Editing a nanobody against a DUF1048 protein

The target is a DUF1048 domain-containing protein from unclassified Bacillota, possibly a single domain of it: MVEELMNRYWDMAMESGPDLEGFVKRAAAGEFGPVSRADITAFLREVEAITIANIETKASEGGVFARMKDEVIQETRAQINELIEKYGEM

The starting binder was a nanobody (VHH) of 113 residues: QVQLQESGGGLVQPGGSLRLSCAASGTILGYYRAGWYRQAPGKERELVASILLLGRTKYAESVEGRFTISRDNVKNTLYLQMNSLKPEDTAMYYCRDDSTESWGQGTQVTVSS

The site was a largely helical surface of the target, which the nanobody met with all three CDR loops. From CDR1, Y31 and Y32 lay on a greasy patch formed by target I55, F65, M68, V72 and the stem of K58, while R33 formed salt bridges with target E71 and E75. From CDR2, L53 rested on target T51 and I55, L54 sat among target L20, T51 and Q79, and R56 paired with target E82. In CDR3, D98 leaned on target M68.

Every structure and every effect on binding described here came from computation, not from experiment. Residues are numbered sequentially along each chain, without an antibody numbering scheme. Edits always refer to the nanobody, and each variant was made from and compared with the template, meaning the best design up to that point.

1. Y31→F + Y32→D came out behind in the prediction. F31 kept the tyrosine's contacts with target K58 and F65 and added I55. Y32, however, had covered target I55, K58, F65, M68 and V72 and hydrogen-bonded to the backbone of I55 and F65, whereas D32 held on to nothing consistently. A short, charged side chain is a poor match for a hydrophobic patch, so position 32 was the likelier cause, although the edits were not separated.

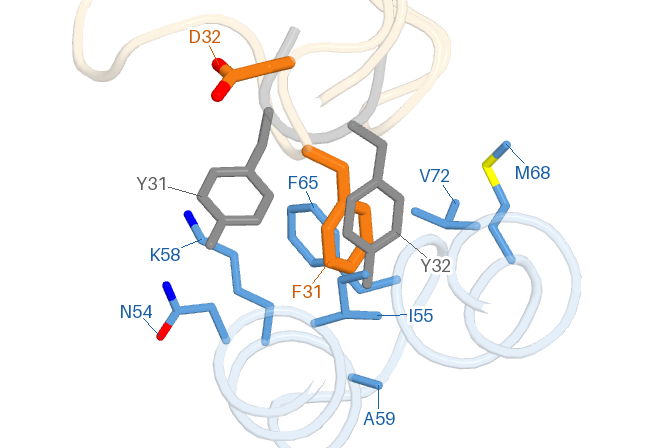
Y32→D and Y31→F near target I55, K58, F65, M68 and V72, with old side chains in gray, new ones in orange and target residues in blue. In every panel, a dashed line is a polar contact in that particular model; the text goes by what most predictions agree on, which may be fewer bonds.

2. Y31→W + G55→R + D98→Q was predicted to be severely damaging. In the template, Y31 had touched target K58 and F65, G55 had only grazed target P18 and D19, and D98 had rested on target M68. The variant could not be placed on the target reliably, leaving no new contacts to read. All three edits added bulk, so crowding was possible, but none could be singled out.

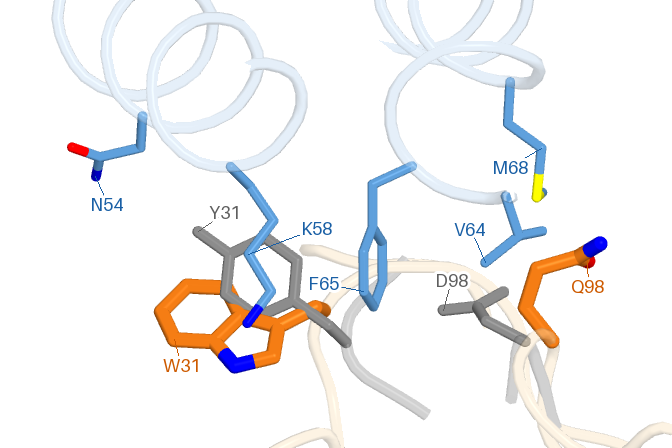
Y31→W and D98→Q, overlaid on the template's pose, with target K58, V64, F65 and M68.

3. With G55→N, the modelled interaction got weaker. The glycine had sat at the edge of the interface, beside the target loop carrying P18 and D19, and the asparagine variant had no dependable docked structure. Glycine allows backbone angles that other residues find costly, so the edit may have disturbed CDR2 in this template.

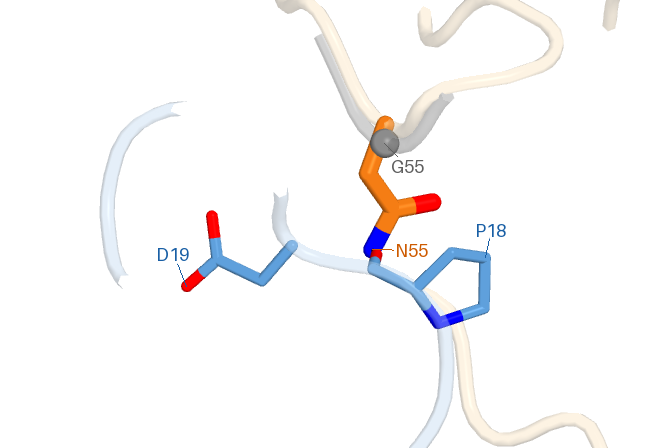
G55→N beside target P18 and D19.

4. G55→Q also ranked lower than the template. Glutamine offers the same amide as asparagine on a longer arm, but the extra reach toward target P18 and D19 brought no predicted benefit. The binding mode was again uncertain, so contacts could not explain the result.

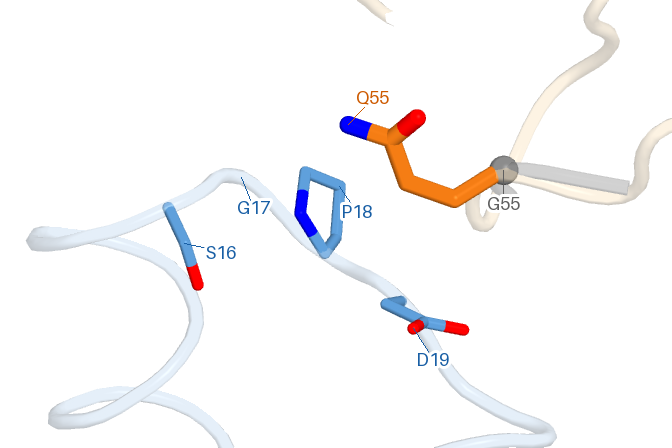
G55→Q next to target S16, G17, P18 and D19.

5. Y32→L was predicted to diminish binding. Leucine still touched target F65 and V72, but it gave up I55, K58 and M68 along with the tyrosine's hydrogen bonds. New contacts elsewhere, including a salt bridge from the nanobody's K58 to target E75, did not compensate. This single edit suggested that hydrophobicity alone was not enough, and that the patch called for a broader side chain.

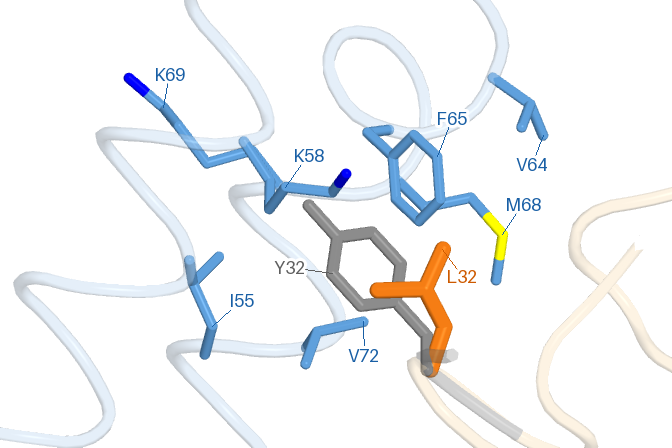
Y32→L among target I55, K58, F65, M68 and V72.

6. Y31→L + Y32→I fell far behind in the prediction. Both rings that had lain against target K58 and F65 became smaller aliphatic groups, and no credible complex emerged. Losing the wide footprint of Y32 was a plausible cause, as in variant 5, though the share of each edit was unknown.

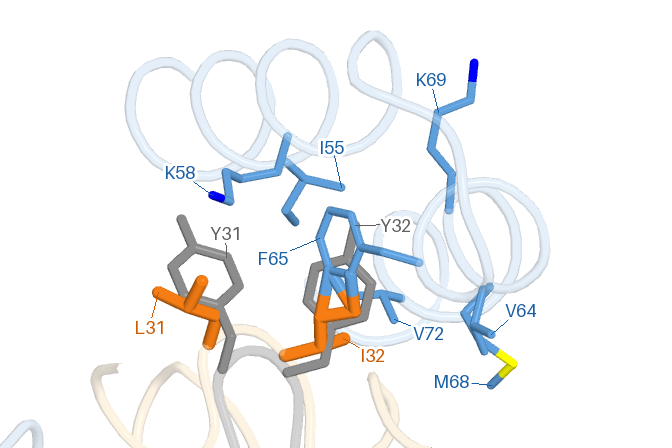
Y32→I and Y31→L with target I55, K58, F65, M68 and V72.

7. For Y31→R + R33→N, the modelled interaction became much weaker. The pair put a positive charge where Y31 had touched target K58, and removed the one that had paired with target E71 and E75. Either change could have been electrostatically unfavorable, but without a trustworthy structure this remained a guess.

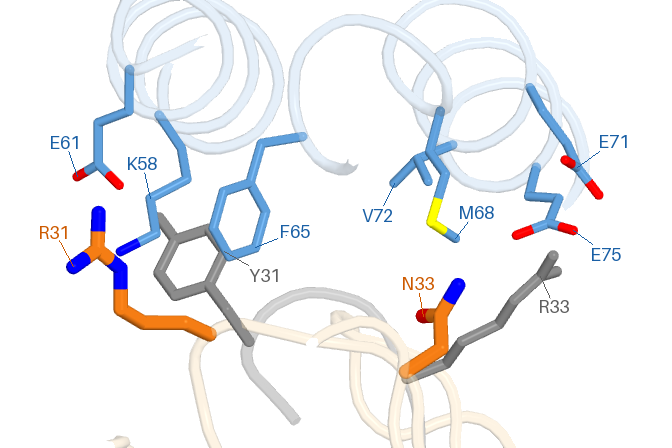
R33→N and Y31→R, superimposed on the template's pose, near target K58, F65, E71 and E75.

8. R33→N on its own was predicted to be damaging. Asparagine made a hydrogen bond to target E75 in place of the arginine's salt bridges with E71 and E75, and neighboring Y32 lost its hydrogen bond to the backbone of target I55. A long, positive side chain apparently suited these glutamates better than a short, neutral one. The loss was smaller than in variant 7, implying that Y31→R had added to the damage there.

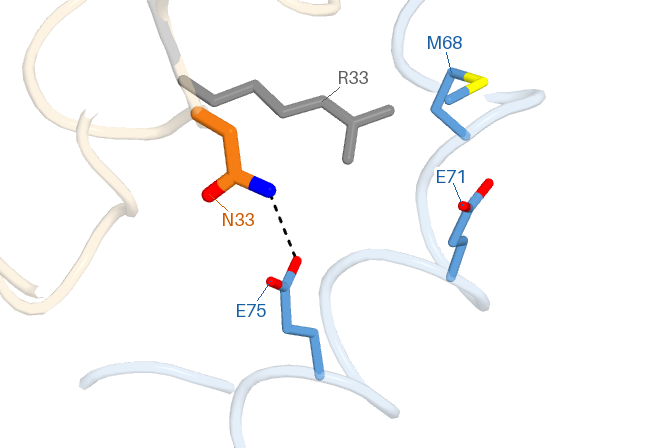
R33→N facing target M68, E71 and E75.

9. Y31→L + Y32→F ranked lower. Phenylalanine kept a ring at position 32 but lacked tyrosine's hydroxyl, while leucine replaced the ring that had touched target K58 and F65. The prediction did not settle on a convincing pose. The drop was milder than with isoleucine at 32 in variant 6, consistent with the patch preferring an aromatic residue.

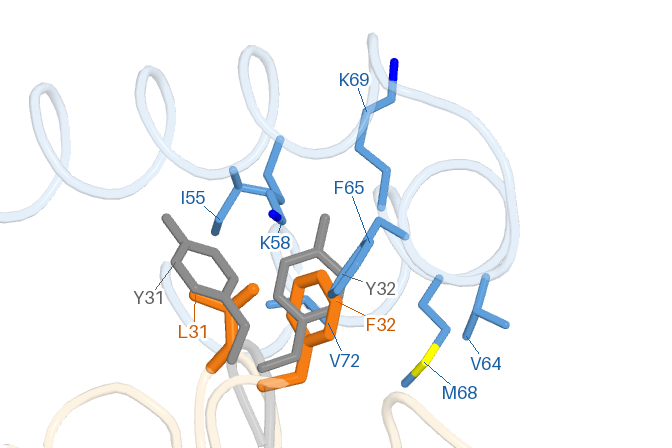
Y32→F and Y31→L alongside target I55, K58, F65, M68 and V72.

10. L54→I was predicted to diminish binding sharply. L54 had nestled against target L20, T51 and Q79, and its backbone had hydrogen-bonded to that of L20. With isoleucine, the nanobody had no reliable placement. The two residues are the same size, but isoleucine branches right beside the backbone, which may have obstructed that close approach to the target.

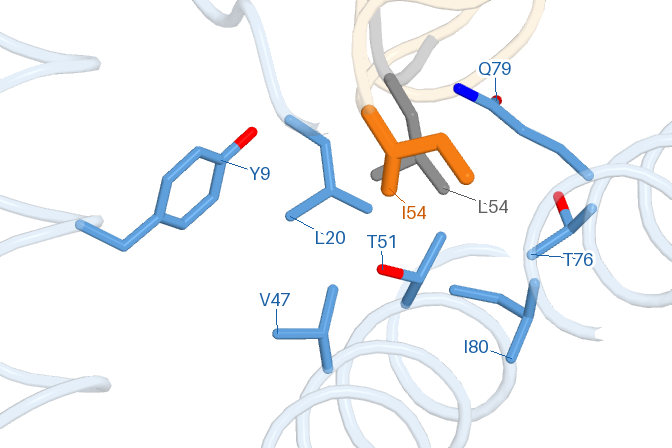
L54→I surrounded by target Y9, L20, V47, T51 and Q79.

11. Y32→W + L54→H came out ahead in the prediction. W32 covered the same target residues as the tyrosine (I55, K58, F65, M68 and V72), though without its hydrogen bonds. H54 preserved the backbone bond to target L20, packed against target Y9, W10, L20 and V47, and hydrogen-bonded to target Y9 and T51. Histidine's flat ring with polar nitrogens seemed well suited to a pocket mixing greasy walls with hydroxyl groups. Elsewhere, L52 picked up target E75 and E101 picked up target V64. The credit could not be divided between the edits, and both were carried into the new template.

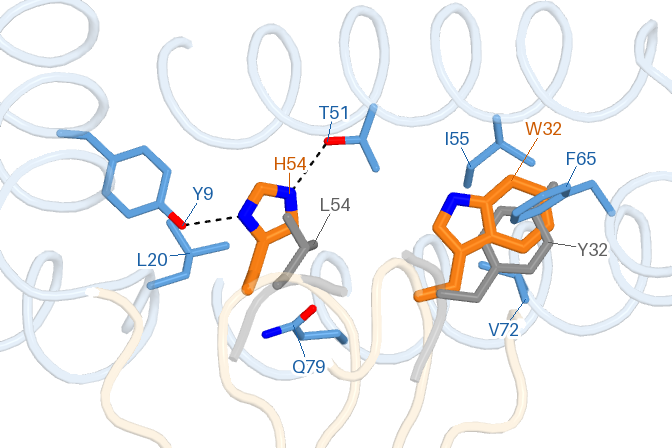
L54→H and Y32→W with target Y9, L20, T51, I55, F65 and V72.

12. G55→L ranked far below the new template. Glycine had made only glancing contact with target P18, and the leucine variant yielded no believable binding mode. A bulky hydrophobic group may have fitted poorly between the target loop and the pocket occupied by H54.

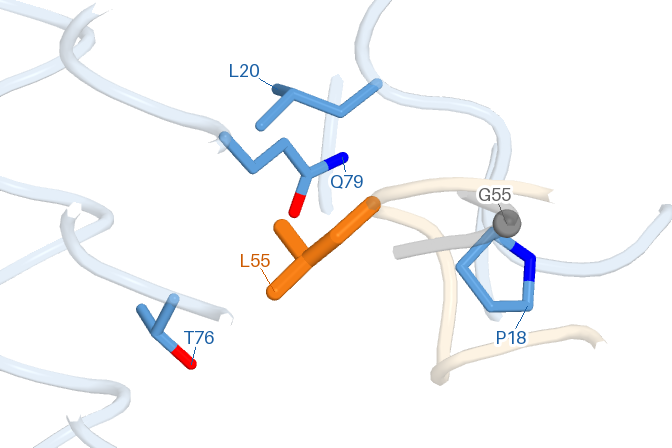
G55→L, laid over the template's pose, near target P18, L20, T76 and Q79.

13. L52→F + G55→N + S99→D was predicted to boost binding. F52 extended the leucine's contact with target E75 to E71, N55 lay against target D19, and D99 touched target F65 as the serine had. H54 gained packing on target T51 and a backbone hydrogen bond to target Q79, while Y31 left target K58 and R33 lost its salt bridge to target E75. G55→N had ranked lower alone in variant 3, so either its new neighbors changed its effect or the other edits outweighed a cost. All three edits joined the template.

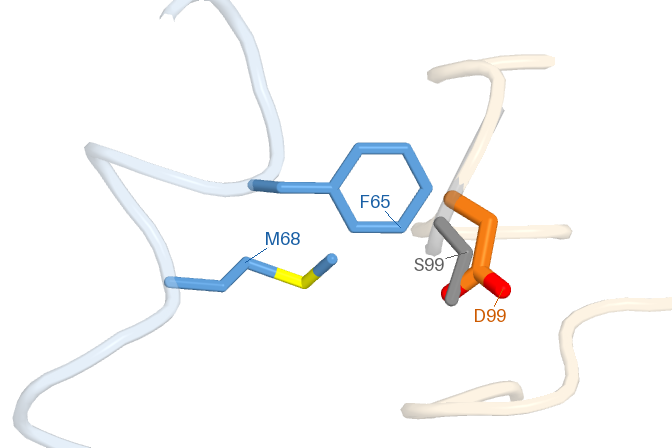
S99→D close to target F65 and M68.

14. R56→K made the modelled interaction weaker. The arginine had run along target E75, A78 and Q79, forming salt bridges with E75 and E82 and a hydrogen bond to the backbone of E75. Lysine kept only Q79 and E82, and the return of the bridge between R33 and target E75 did not make up the difference. As the charge was unchanged, arginine's broad guanidinium group, which can serve several partners at once, was probably what mattered.

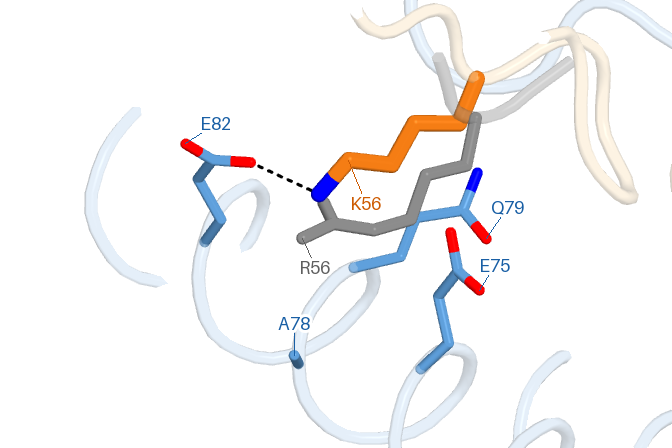
R56→K with target E75, A78, Q79 and E82.

15. R56→H + K58→R + E101→Q came out behind in the prediction. H56 touched target Q79 and L83 but formed neither of the arginine's salt bridges. At nanobody position 58, lysine had paired with target E75, and the arginine turned to target E82 instead. Q101 lost the glutamate's salt bridge with target R67 and its packing on target V64. The net loss of charge pairs offered a likely explanation, though no edit was isolated.

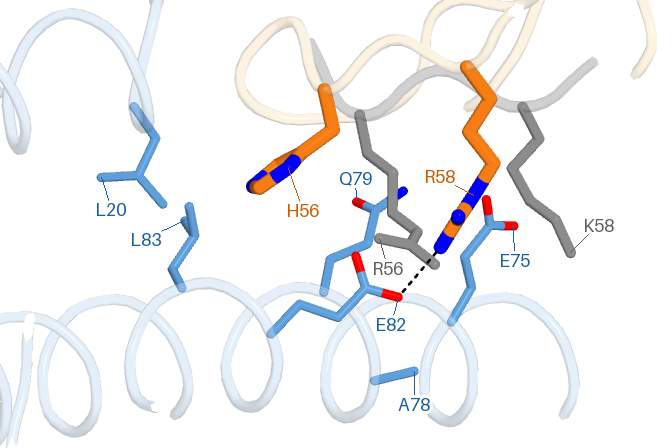
R56→H and K58→R near target E75, A78, Q79, E82 and L83.

16. Y31→I was predicted to be advantageous. By this stage Y31 had no persistent contact with the target, and I31 had none either, so the contacts did not account for the gain. An indirect effect on the shape of CDR1, next to W32, was one possibility. The edit was kept in the template.

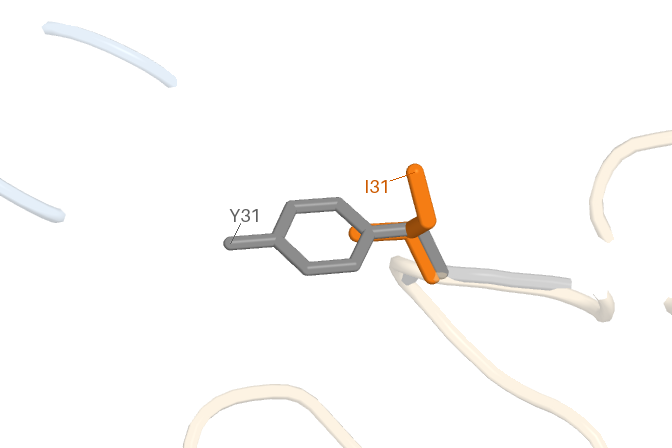
Y31→I, with no target residue near enough to be drawn.

17. With D99→L, the design ranked much lower. D99 had rested against target F65, which might seem an inviting partner for leucine, yet the variant could not be docked with confidence. Serine and aspartate had both been accommodated here, so CDR3 may have needed a small polar residue to keep its shape or avoid crowding.

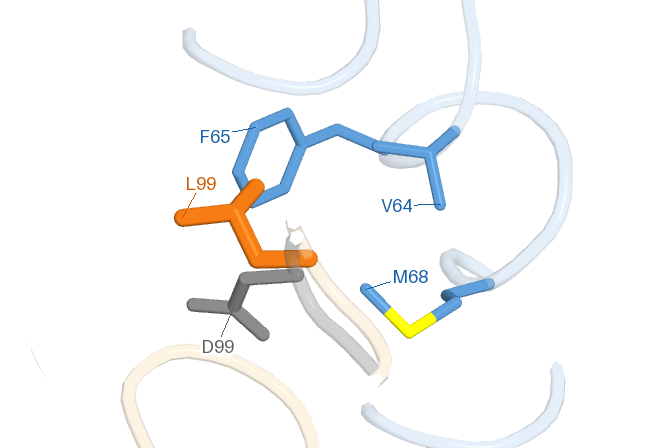
D99→L, overlaid on the template's pose, beside target V64, F65 and M68.

18. W32→L was predicted to be damaging. Leucine held on to target F65 and M68 but lost I55, K58 and V72. This echoed variant 5 on a different template: in both cases leucine covered only part of the patch that a large aromatic ring had spanned.

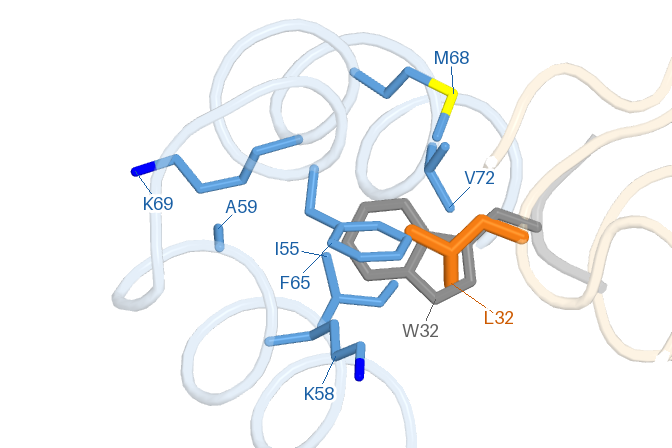
W32→L amid target I55, K58, F65, M68 and V72.

The best design overall was variant 16, which differed from the start by Y31→I + Y32→W + L52→F + L54→H + G55→N + S99→D. It ranked far higher than the starting nanobody in the prediction, and its interface was modelled with confidence.

Its sequence was: QVQLQESGGGLVQPGGSLRLSCAASGTILGIWRAGWYRQAPGKERELVASIFLHNRTKYAESVEGRFTISRDNVKNTLYLQMNSLKPEDTAMYYCRDDDTESWGQGTQVTVSS

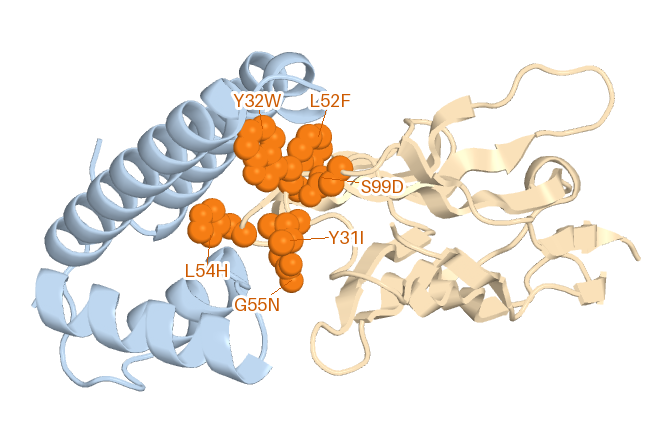
The whole final complex, with the target in pale blue, the nanobody in pale orange and the side chains that differ from the start as orange spheres.

For this target, the predictions favored two anchors. One was a large aromatic residue at nanobody position 32, tryptophan in the best design, spread over target I55, K58, F65, M68 and V72, with L53 beside it on target I55 and V72. The other was position 54, where histidine occupied the pocket of target Y9, W10, L20, V47 and T51, combining packing with hydrogen bonds while its backbone paired with target L20. These two residues arrived together, so their separate worth remained unknown.

Around the anchors, the predictions favored complementary charges: R33 for target E71, R56 for target E75 and E82, the nanobody's K58 for target E75, and E101 for target R67. The evidence was most direct for the two arginines, each of which was tested alone. F52 lay across target E71 and E75, and N55 ended up with a backbone hydrogen bond to target P18, although asparagine there came out ahead only alongside other edits. Position 99 appeared to suit a small polar residue, and isoleucine was preferred to tyrosine at 31 without any steady target contact.

The predictions argued against aliphatic or acidic residues at 32, isoleucine at 54, leucine or glutamine at 55, leucine at 99, and trading the arginines at 33 and 56 for side chains that reach fewer of the target's glutamates.